The binder covers a patch of loops and short helices on an EfeO-type cupredoxin-like domain-containing protein from a Candidatus Bathyarchaeota archaeon. Exposed phenylalanines, prolines and aliphatic side chains mingle here with polar and charged ones.

Target sequence: MRPVGVGNTAVFTVVMADEGANVGFNGSKFQPPPWPVMNVTLGQNVIIHVINNDSVEAHGFQIATYFSQGLGQAGLAPGKCFDVRFTATIAGSFMVTCDIFCVIHQFMLDGVLNVSP

The starting binder, an antibody Fv numbered sequentially along each chain: VH: EVQLQESGPSLVKPSQTLSLTCSVTGDSITSNWWSWIRKFPGNKLEYMGYIANDGGTLYHPSLKSRISITRDTSKNQHYLQLSSVTTEDTATYYCANFRLDYWGEGTLVTVSA VL: DIVLTQSPATLSVTPGDSVSLSCRASQSIRFYLHWYQQKSHESPRLLIKYATQSVSGIPSRFSGSGSGTDFTLSINSVETEDFGMYFCQQIDEFPYTFGGGTKLEIK

Structure prediction before any mutation:
Amino acid sequence: MRPVGVGNTAVFTVVMADEGANVGFNGSKFQPPPWPVMNVTLGQNVIIHVINNDSVEAHGFQIATYFSQGLGQAGLAPGKCFDVRFTATIAGSFMVTCDIFCVIHQFMLDGVLNVSP
Amino acid sequence: EVQLQESGPSLVKPSQTLSLTCSVTGDSITSNWWSWIRKFPGNKLEYMGYIANDGGTLYHPSLKSRISITRDTSKNQHYLQLSSVTTEDTATYYCANFRLDYWGEGTLVTVSA
Amino acid sequence: DIVLTQSPATLSVTPGDSVSLSCRASQSIRFYLHWYQQKSHESPRLLIKYATQSVSGIPSRFSGSGSGTDFTLSINSVETEDFGMYFCQQIDEFPYTFGGGTKLEIK
């Protein structure tokens, strides 16, 4: 068996929820913005495990530049997961937000992906 | 740069429907969430509600029987309708983005017989 | 609904003075408070977000402090263009609500 993947990969988990310790993105309701903060370096491959742990609402997930409208208008359904994958080819800071209707949107505005040169 | 401009009648009679248009330039309305806010005489501000980028809406509970926020994506406009108005609905009406860092110029609507 | 009480209602000062404006919430809103300025015949302008965070394009003489229920907007060395209305807003809980405002005027 040979290894799959390369050592130049950053892996993150983002939980979306409307109750409990993780309300917002990874509990962003309870953390001063920006939250969550995902730091990578230019050229890294990125995998983000996105989990909708809300039992009722769908939620959106987007990263400016890197993952826009990738879940479509329906977003990620209650209880479902999705893997976001890209290579960090542009340096900078990129907002991570919910891009569909939800009643907790004010907590899902201030995630950030930082891509360092 | 995103710019917003309200338009519509400045005078509305009691019991009629107040209807306003917010025209957005510099961005697509499907890329953002949009708010309506009003400022009453006496400097009281009220957040009326919002429309999400997918068209979903949330309204202030005191207005939910009378308010409708809609959009026309082909015209890059969103709209406020407030039915059964009274003189207490006299205010300056603003459209803005959800973060409230971009505001329209505001439009005064007077409700008078 | 969360009530925000701003004080004083009017604050009369001379340019160059340093001032503090108060906003108190009826329940904890943690850091979910924004500050806005509105000059005559203008739209509101965001000054401070999340109680303490700076906003691009806003002069550094504006700063925010506090958390929970007690919040302060500070203006270090007031300038003539600073006169007008100041509002706080909470976004912890819908409906989002504004304070009644503080008028900053020339003495």

Every structure and every shift in binding described here is a computed prediction, unconfirmed by measurement. Each round mutates the baseline, the best design so far, and is compared with it.

What does heavy D54N + F98L do? The predicted effect is strongly negative. In CDR-H2, Asp54 lies against the target's Ile100 and Phe101; in CDR-H3, Phe98 meets target His105, Gln106 and Leu109. Removing a charge and a ring yields no reliable pose, so the new contacts are unknown.

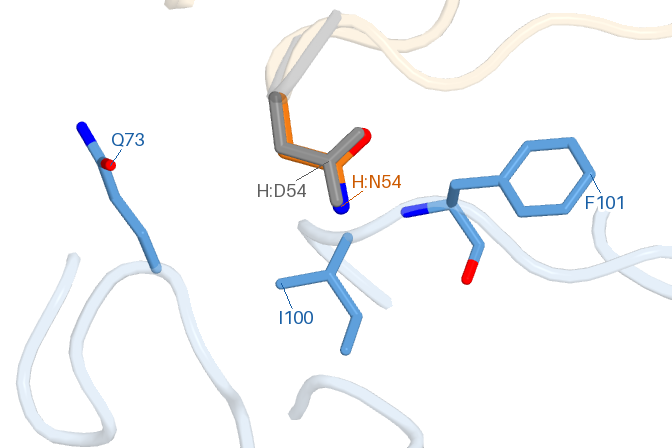
Heavy D54N, overlaid on the earlier pose near target Gln73, Ile100 and Phe101, with the old side chain gray, the new orange and target residues blue. Only one of the repeated predictions is pictured each time, with dashes for its possible hydrogen bonds; only those that persist from model to model count as bonds in the text.

How does light F31S + E93D fare? It ranks far lower. Phe31 in CDR-L1 covers the target from Phe30 to Pro33, while Glu93 only grazes target Gln106. The variant cannot be placed confidently, but losing a broad nonpolar contact to little serine is the likelier cause.

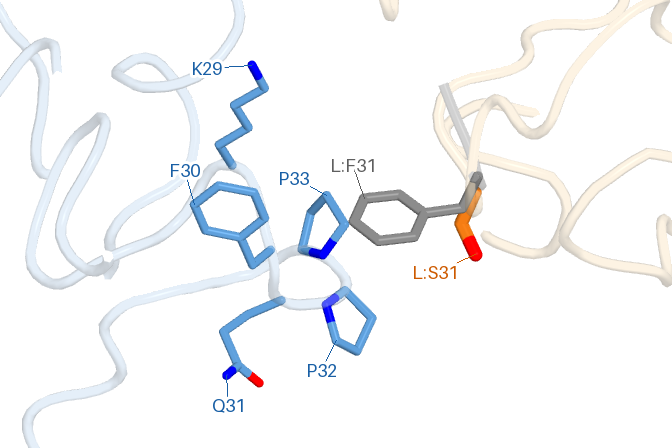
Light F31S beside target Lys29 through Pro33.

What about heavy F98R + light R30Y? The calculation strongly disfavors it. Light Arg30 hydrogen-bonds to the backbone of target Lys29, although their positive charges sit close together. Heavy Arg98 puts a charge where a ring met target Leu109. With no dependable pose, blame remains uncertain.

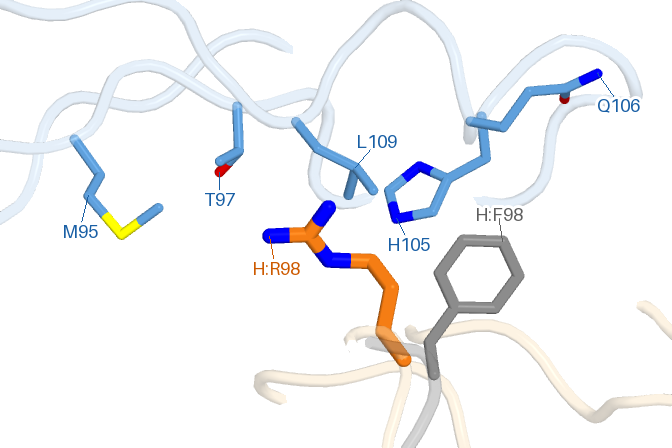
Heavy F98R, overlaid on the earlier pose near target His105, Gln106 and Leu109.

Does heavy I29R + W33F + light R30Y help? By the model, it is more likely to bind, and it becomes the baseline. Heavy Phe33 in CDR-H1 keeps tryptophan's contacts with target Ile100, Phe101 and His105 and adds Asp99, which heavy Asn53 releases. Light Tyr30 only brushes target Lys29 and Phe30, giving up a hydrogen bond but removing the like-charge pairing. Heavy position 29 makes no lasting contact either way. Better fit and less repulsion may both contribute.

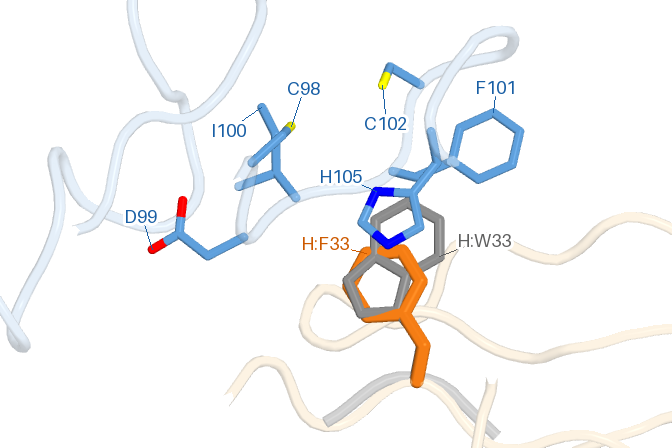
Heavy W33F near target Asp99, Ile100, Phe101 and His105.

Where does heavy D54N + T57Y + light Y32V land? It ranks about level, and the baseline stays. Light Val32 still touches target Phe107 but loses tyrosine's hydrogen bonds to the backbone of target Ser28 and Lys29; light Phe31 now reaches that lysine. Heavy Asn54 keeps only target Ile100, and heavy position 57 still just skims target Phe101. Those hydrogen bonds seem dispensable, unless gains mask their loss.

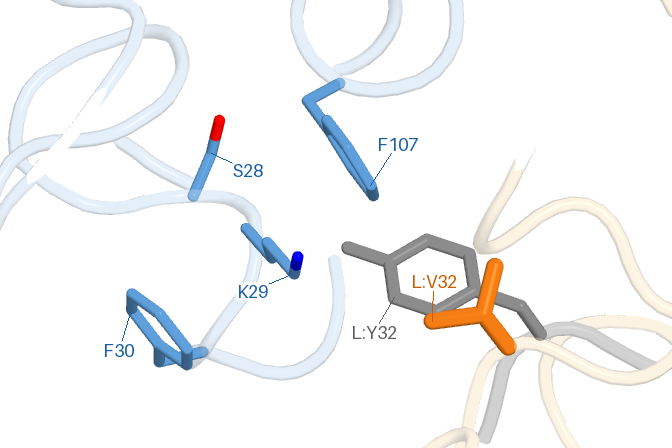
Light Y32V near target Ser28, Lys29, Phe30 and Phe107.

What comes of heavy T57A + L100M? The predicted effect is positive, and both mutations carry forward. Ala57, like threonine, hardly meets target Phe101, and neither residue at heavy position 100 holds a steady contact. Heavy Leu58 gains target Val103, perhaps because its neighbor shrinks, but the contacts explain little more.

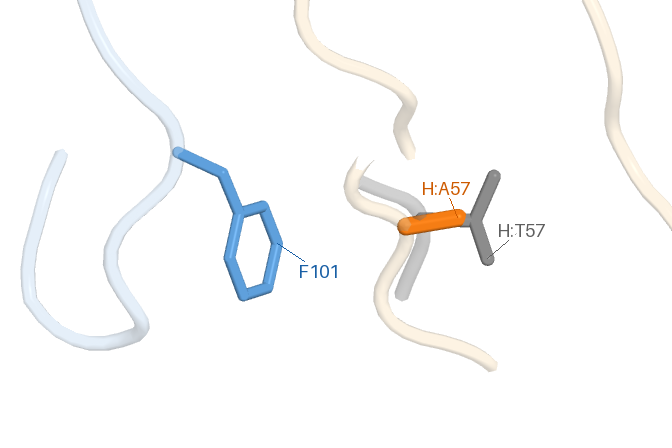
Heavy T57A beside target Phe101.

Can the interface take heavy F33Q + light Y96N? This pair is strongly disfavored by the calculation. Amides replace two rings: heavy Phe33, against target Ile100 and Phe101, and light Tyr96 in CDR-L3, which touches and hydrogen-bonds to target Gln106. No trustworthy pose emerges, though lost nonpolar surface is a plausible cause.

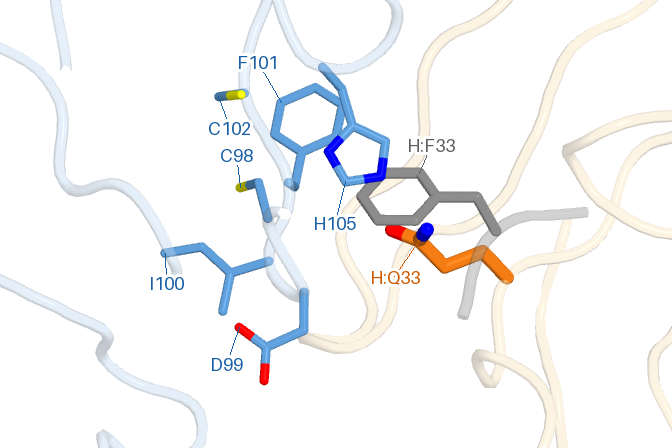
Heavy F33Q near target Ile100, Phe101 and His105.

And heavy Y50N + A57L? The design ranks much lower. Heavy Tyr50 in CDR-H2 rests on target Phe101 and hydrogen-bonds to the backbone of target Cys102; the shorter asparagine sustains neither contact. Heavy Leu57 adds no real packing, and heavy Leu58 loses target Val103. The missing tyrosine probably matters most.

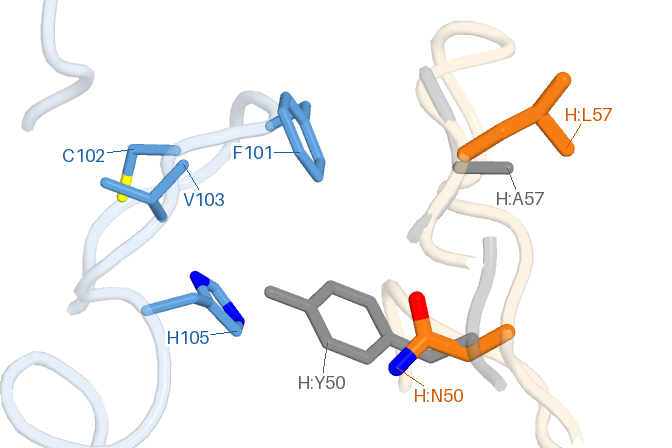
Heavy Y50N + A57L near target Phe101, Cys102 and Val103.

What happens with heavy D54N + light Y32L? The calculation favors it, making it the baseline. Light Leu32 keeps target Phe107 while shedding tyrosine's hydrogen bonds, and light Phe31 picks up target Lys29. Heavy Asn54 retains target Ile100 and the hydrogen bond to target Phe101's backbone. Leucine may fill its site better than valine, and a neutral amide may suit the nonpolar loop, but neither is tested alone.

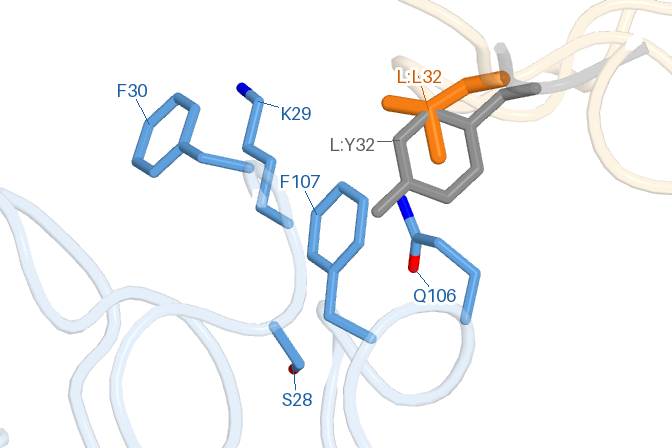
Light Y32L near target Ser28, Lys29 and Phe107.

What if heavy F33W + light L32Y restores two starting residues? The design is far less likely to bind, by the model. Light Tyr32 regains its hydrogen bonds and heavy Asn54 adds one to target Gln73's backbone. Yet heavy Trp33 loses target Asp99, while target Lys29 loses both light Phe31 and a salt bridge with light Asp92. Extra hydrogen bonds apparently do not repay what the bulkier residues disturb.

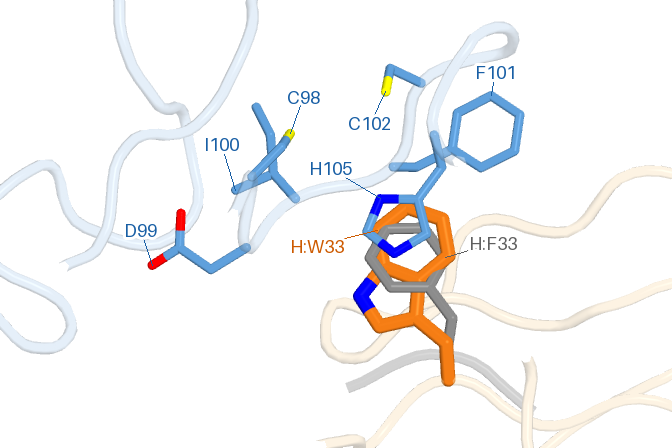
Heavy F33W near target Asp99, Ile100, Phe101 and His105.

How does light Y50Q + Y96M compare? It ranks lower. Gln50 in CDR-L2 keeps target Pro33 and the hydrogen bond to target Asp110, but no longer packs against the latter. Met96 touches target Gln106 without hydrogen-bonding to it. Light Gln53 and Asp92 also lose hydrogen bonds, and small packing gains nearby seem not to compensate. Tyrosine supplies a flat face and a hydroxyl together.

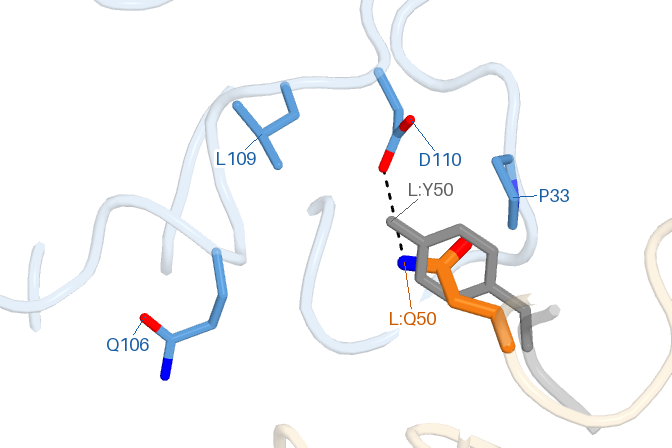
Light Y50Q near target Pro33 and Asp110.

What follows from heavy F33L + N54M + A57I? The predicted effect is large and negative. Leu33 retains only target His105, and Met54 leaves target Ile100 and Phe101 for Gln73. Ile57 remains peripheral, while heavy Leu58 loses target Val103. Uncovering the target's hydrophobic loop is the likely cost.

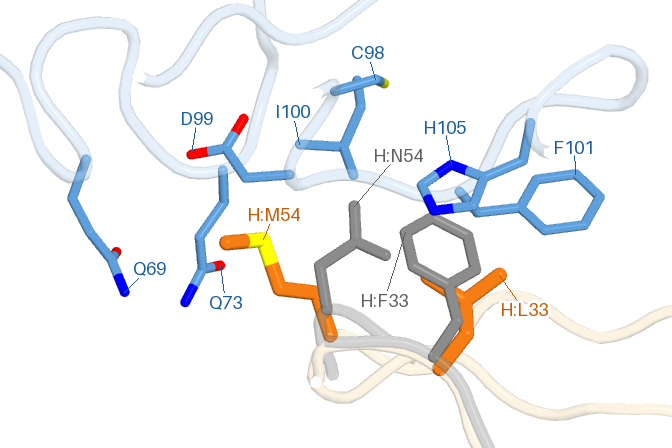
Heavy F33L + N54M near target Gln73, Ile100, Phe101 and His105.

What does heavy Y50R + R99H bring? It ranks far below the baseline. Arg50 preserves the hydrogen bond to target Cys102 but not the packing on Phe101, suggesting that the ring matters. In CDR-H3, His99 trades arginine's salt bridge with target Asp110 for a hydrogen bond and loses target Leu109. Heavy Phe33, Leu58 and Phe98 each lose a contact too, against one new hydrogen bond from heavy Asn32 to target Thr97.

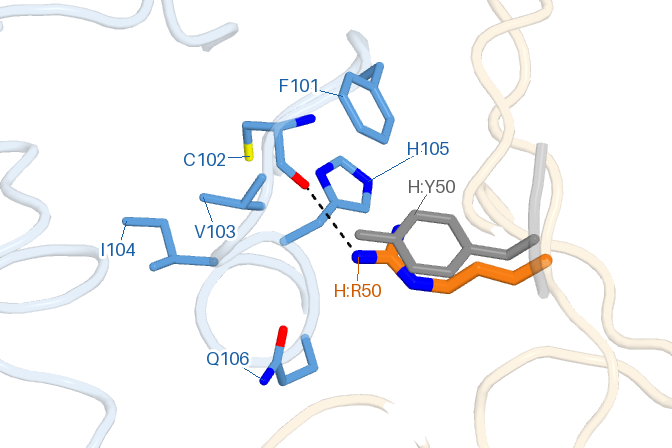
Heavy Y50R near target Phe101, Cys102 and Val103.

Does heavy T30A + light Y30F matter? The predicted effect is roughly neutral, so neither is kept. Heavy Ala30 loses threonine's contact with target Met95. The light-chain ring, stripped of its hydroxyl, stays on target Phe30 but leaves Lys29. Both lost contacts appear minor.

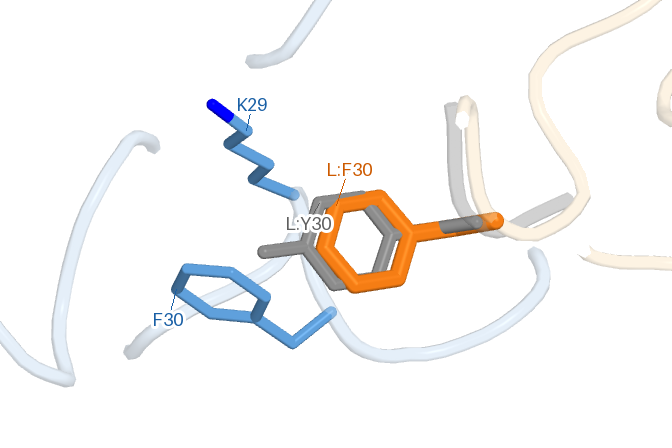
Light Y30F beside target Lys29 and Phe30.

What is the effect of heavy A57G + F98L? The calculation disfavors it by a wide margin. Leu98 keeps target His105 and Leu109 but loses Gln106. Gly57 still only grazes target Phe101, though it may loosen CDR-H2. All three variants replacing heavy Phe98 fare badly, which implicates the ring, although each carries another mutation.

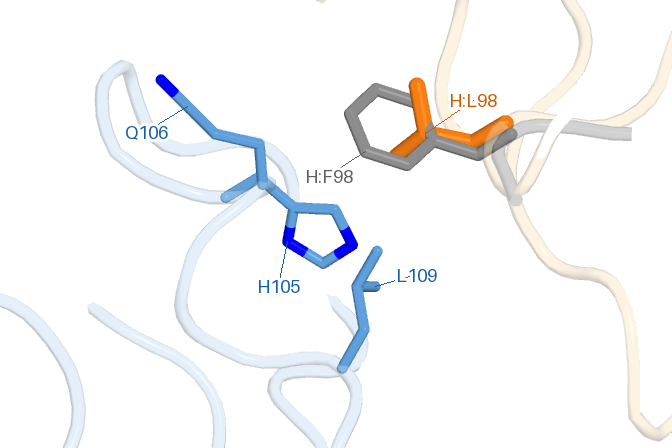
Heavy F98L near target His105, Gln106 and Leu109.

The best design carries heavy I29R + W33F + D54N + T57A + L100M and light R30Y + Y32L. It ranks far higher than the start, with a confidently predicted interface.

Its sequence: VH: EVQLQESGPSLVKPSQTLSLTCSVTGDSRTSNFWSWIRKFPGNKLEYMGYIANNGGALYHPSLKSRISITRDTSKNQHYLQLSSVTTEDTATYYCANFRMDYWGEGTLVTVSA VL: DIVLTQSPATLSVTPGDSVSLSCRASQSIYFLLHWYQQKSHESPRLLIKYATQSVSGIPSRFSGSGSGTDFTLSINSVETEDFGMYFCQQIDEFPYTFGGGTKLEIK

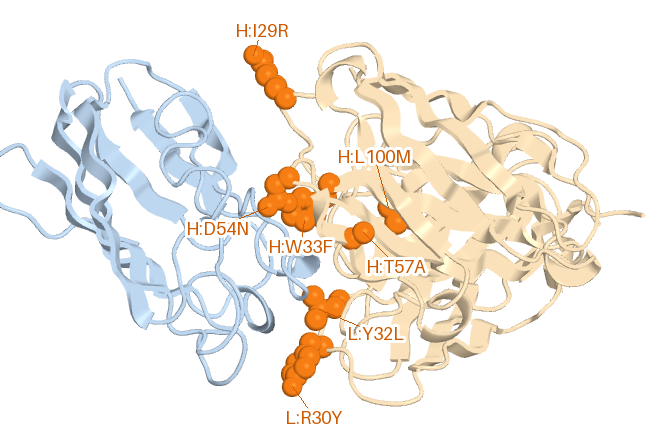
The final complex, with the target pale blue, the binder pale orange and side chains that differ from the start as orange spheres.

So what does this target want? The predictions, all drawn from combined mutations, favor aromatic cover: heavy Phe33 and Tyr50 around target Phe101, heavy Phe98 against target His105, Gln106 and Leu109, and light Phe31 across target Lys29 to Pro33. They favor polar partners that also pack: heavy Arg99 and light Tyr50 at target Asp110, light Tyr96 at target Gln106, and heavy Asn54 at the Ile100 and Phe101 backbone edge of the target's loop. Light Asp92 complements target Lys29. The best-ranked combination also has leucine at light 32, alanine at heavy 57 and an uncharged ring at light 30. The predictions argue against swapping the central rings for aliphatic, polar or charged side chains, and against pairing tryptophan at heavy 33 with tyrosine at light 32.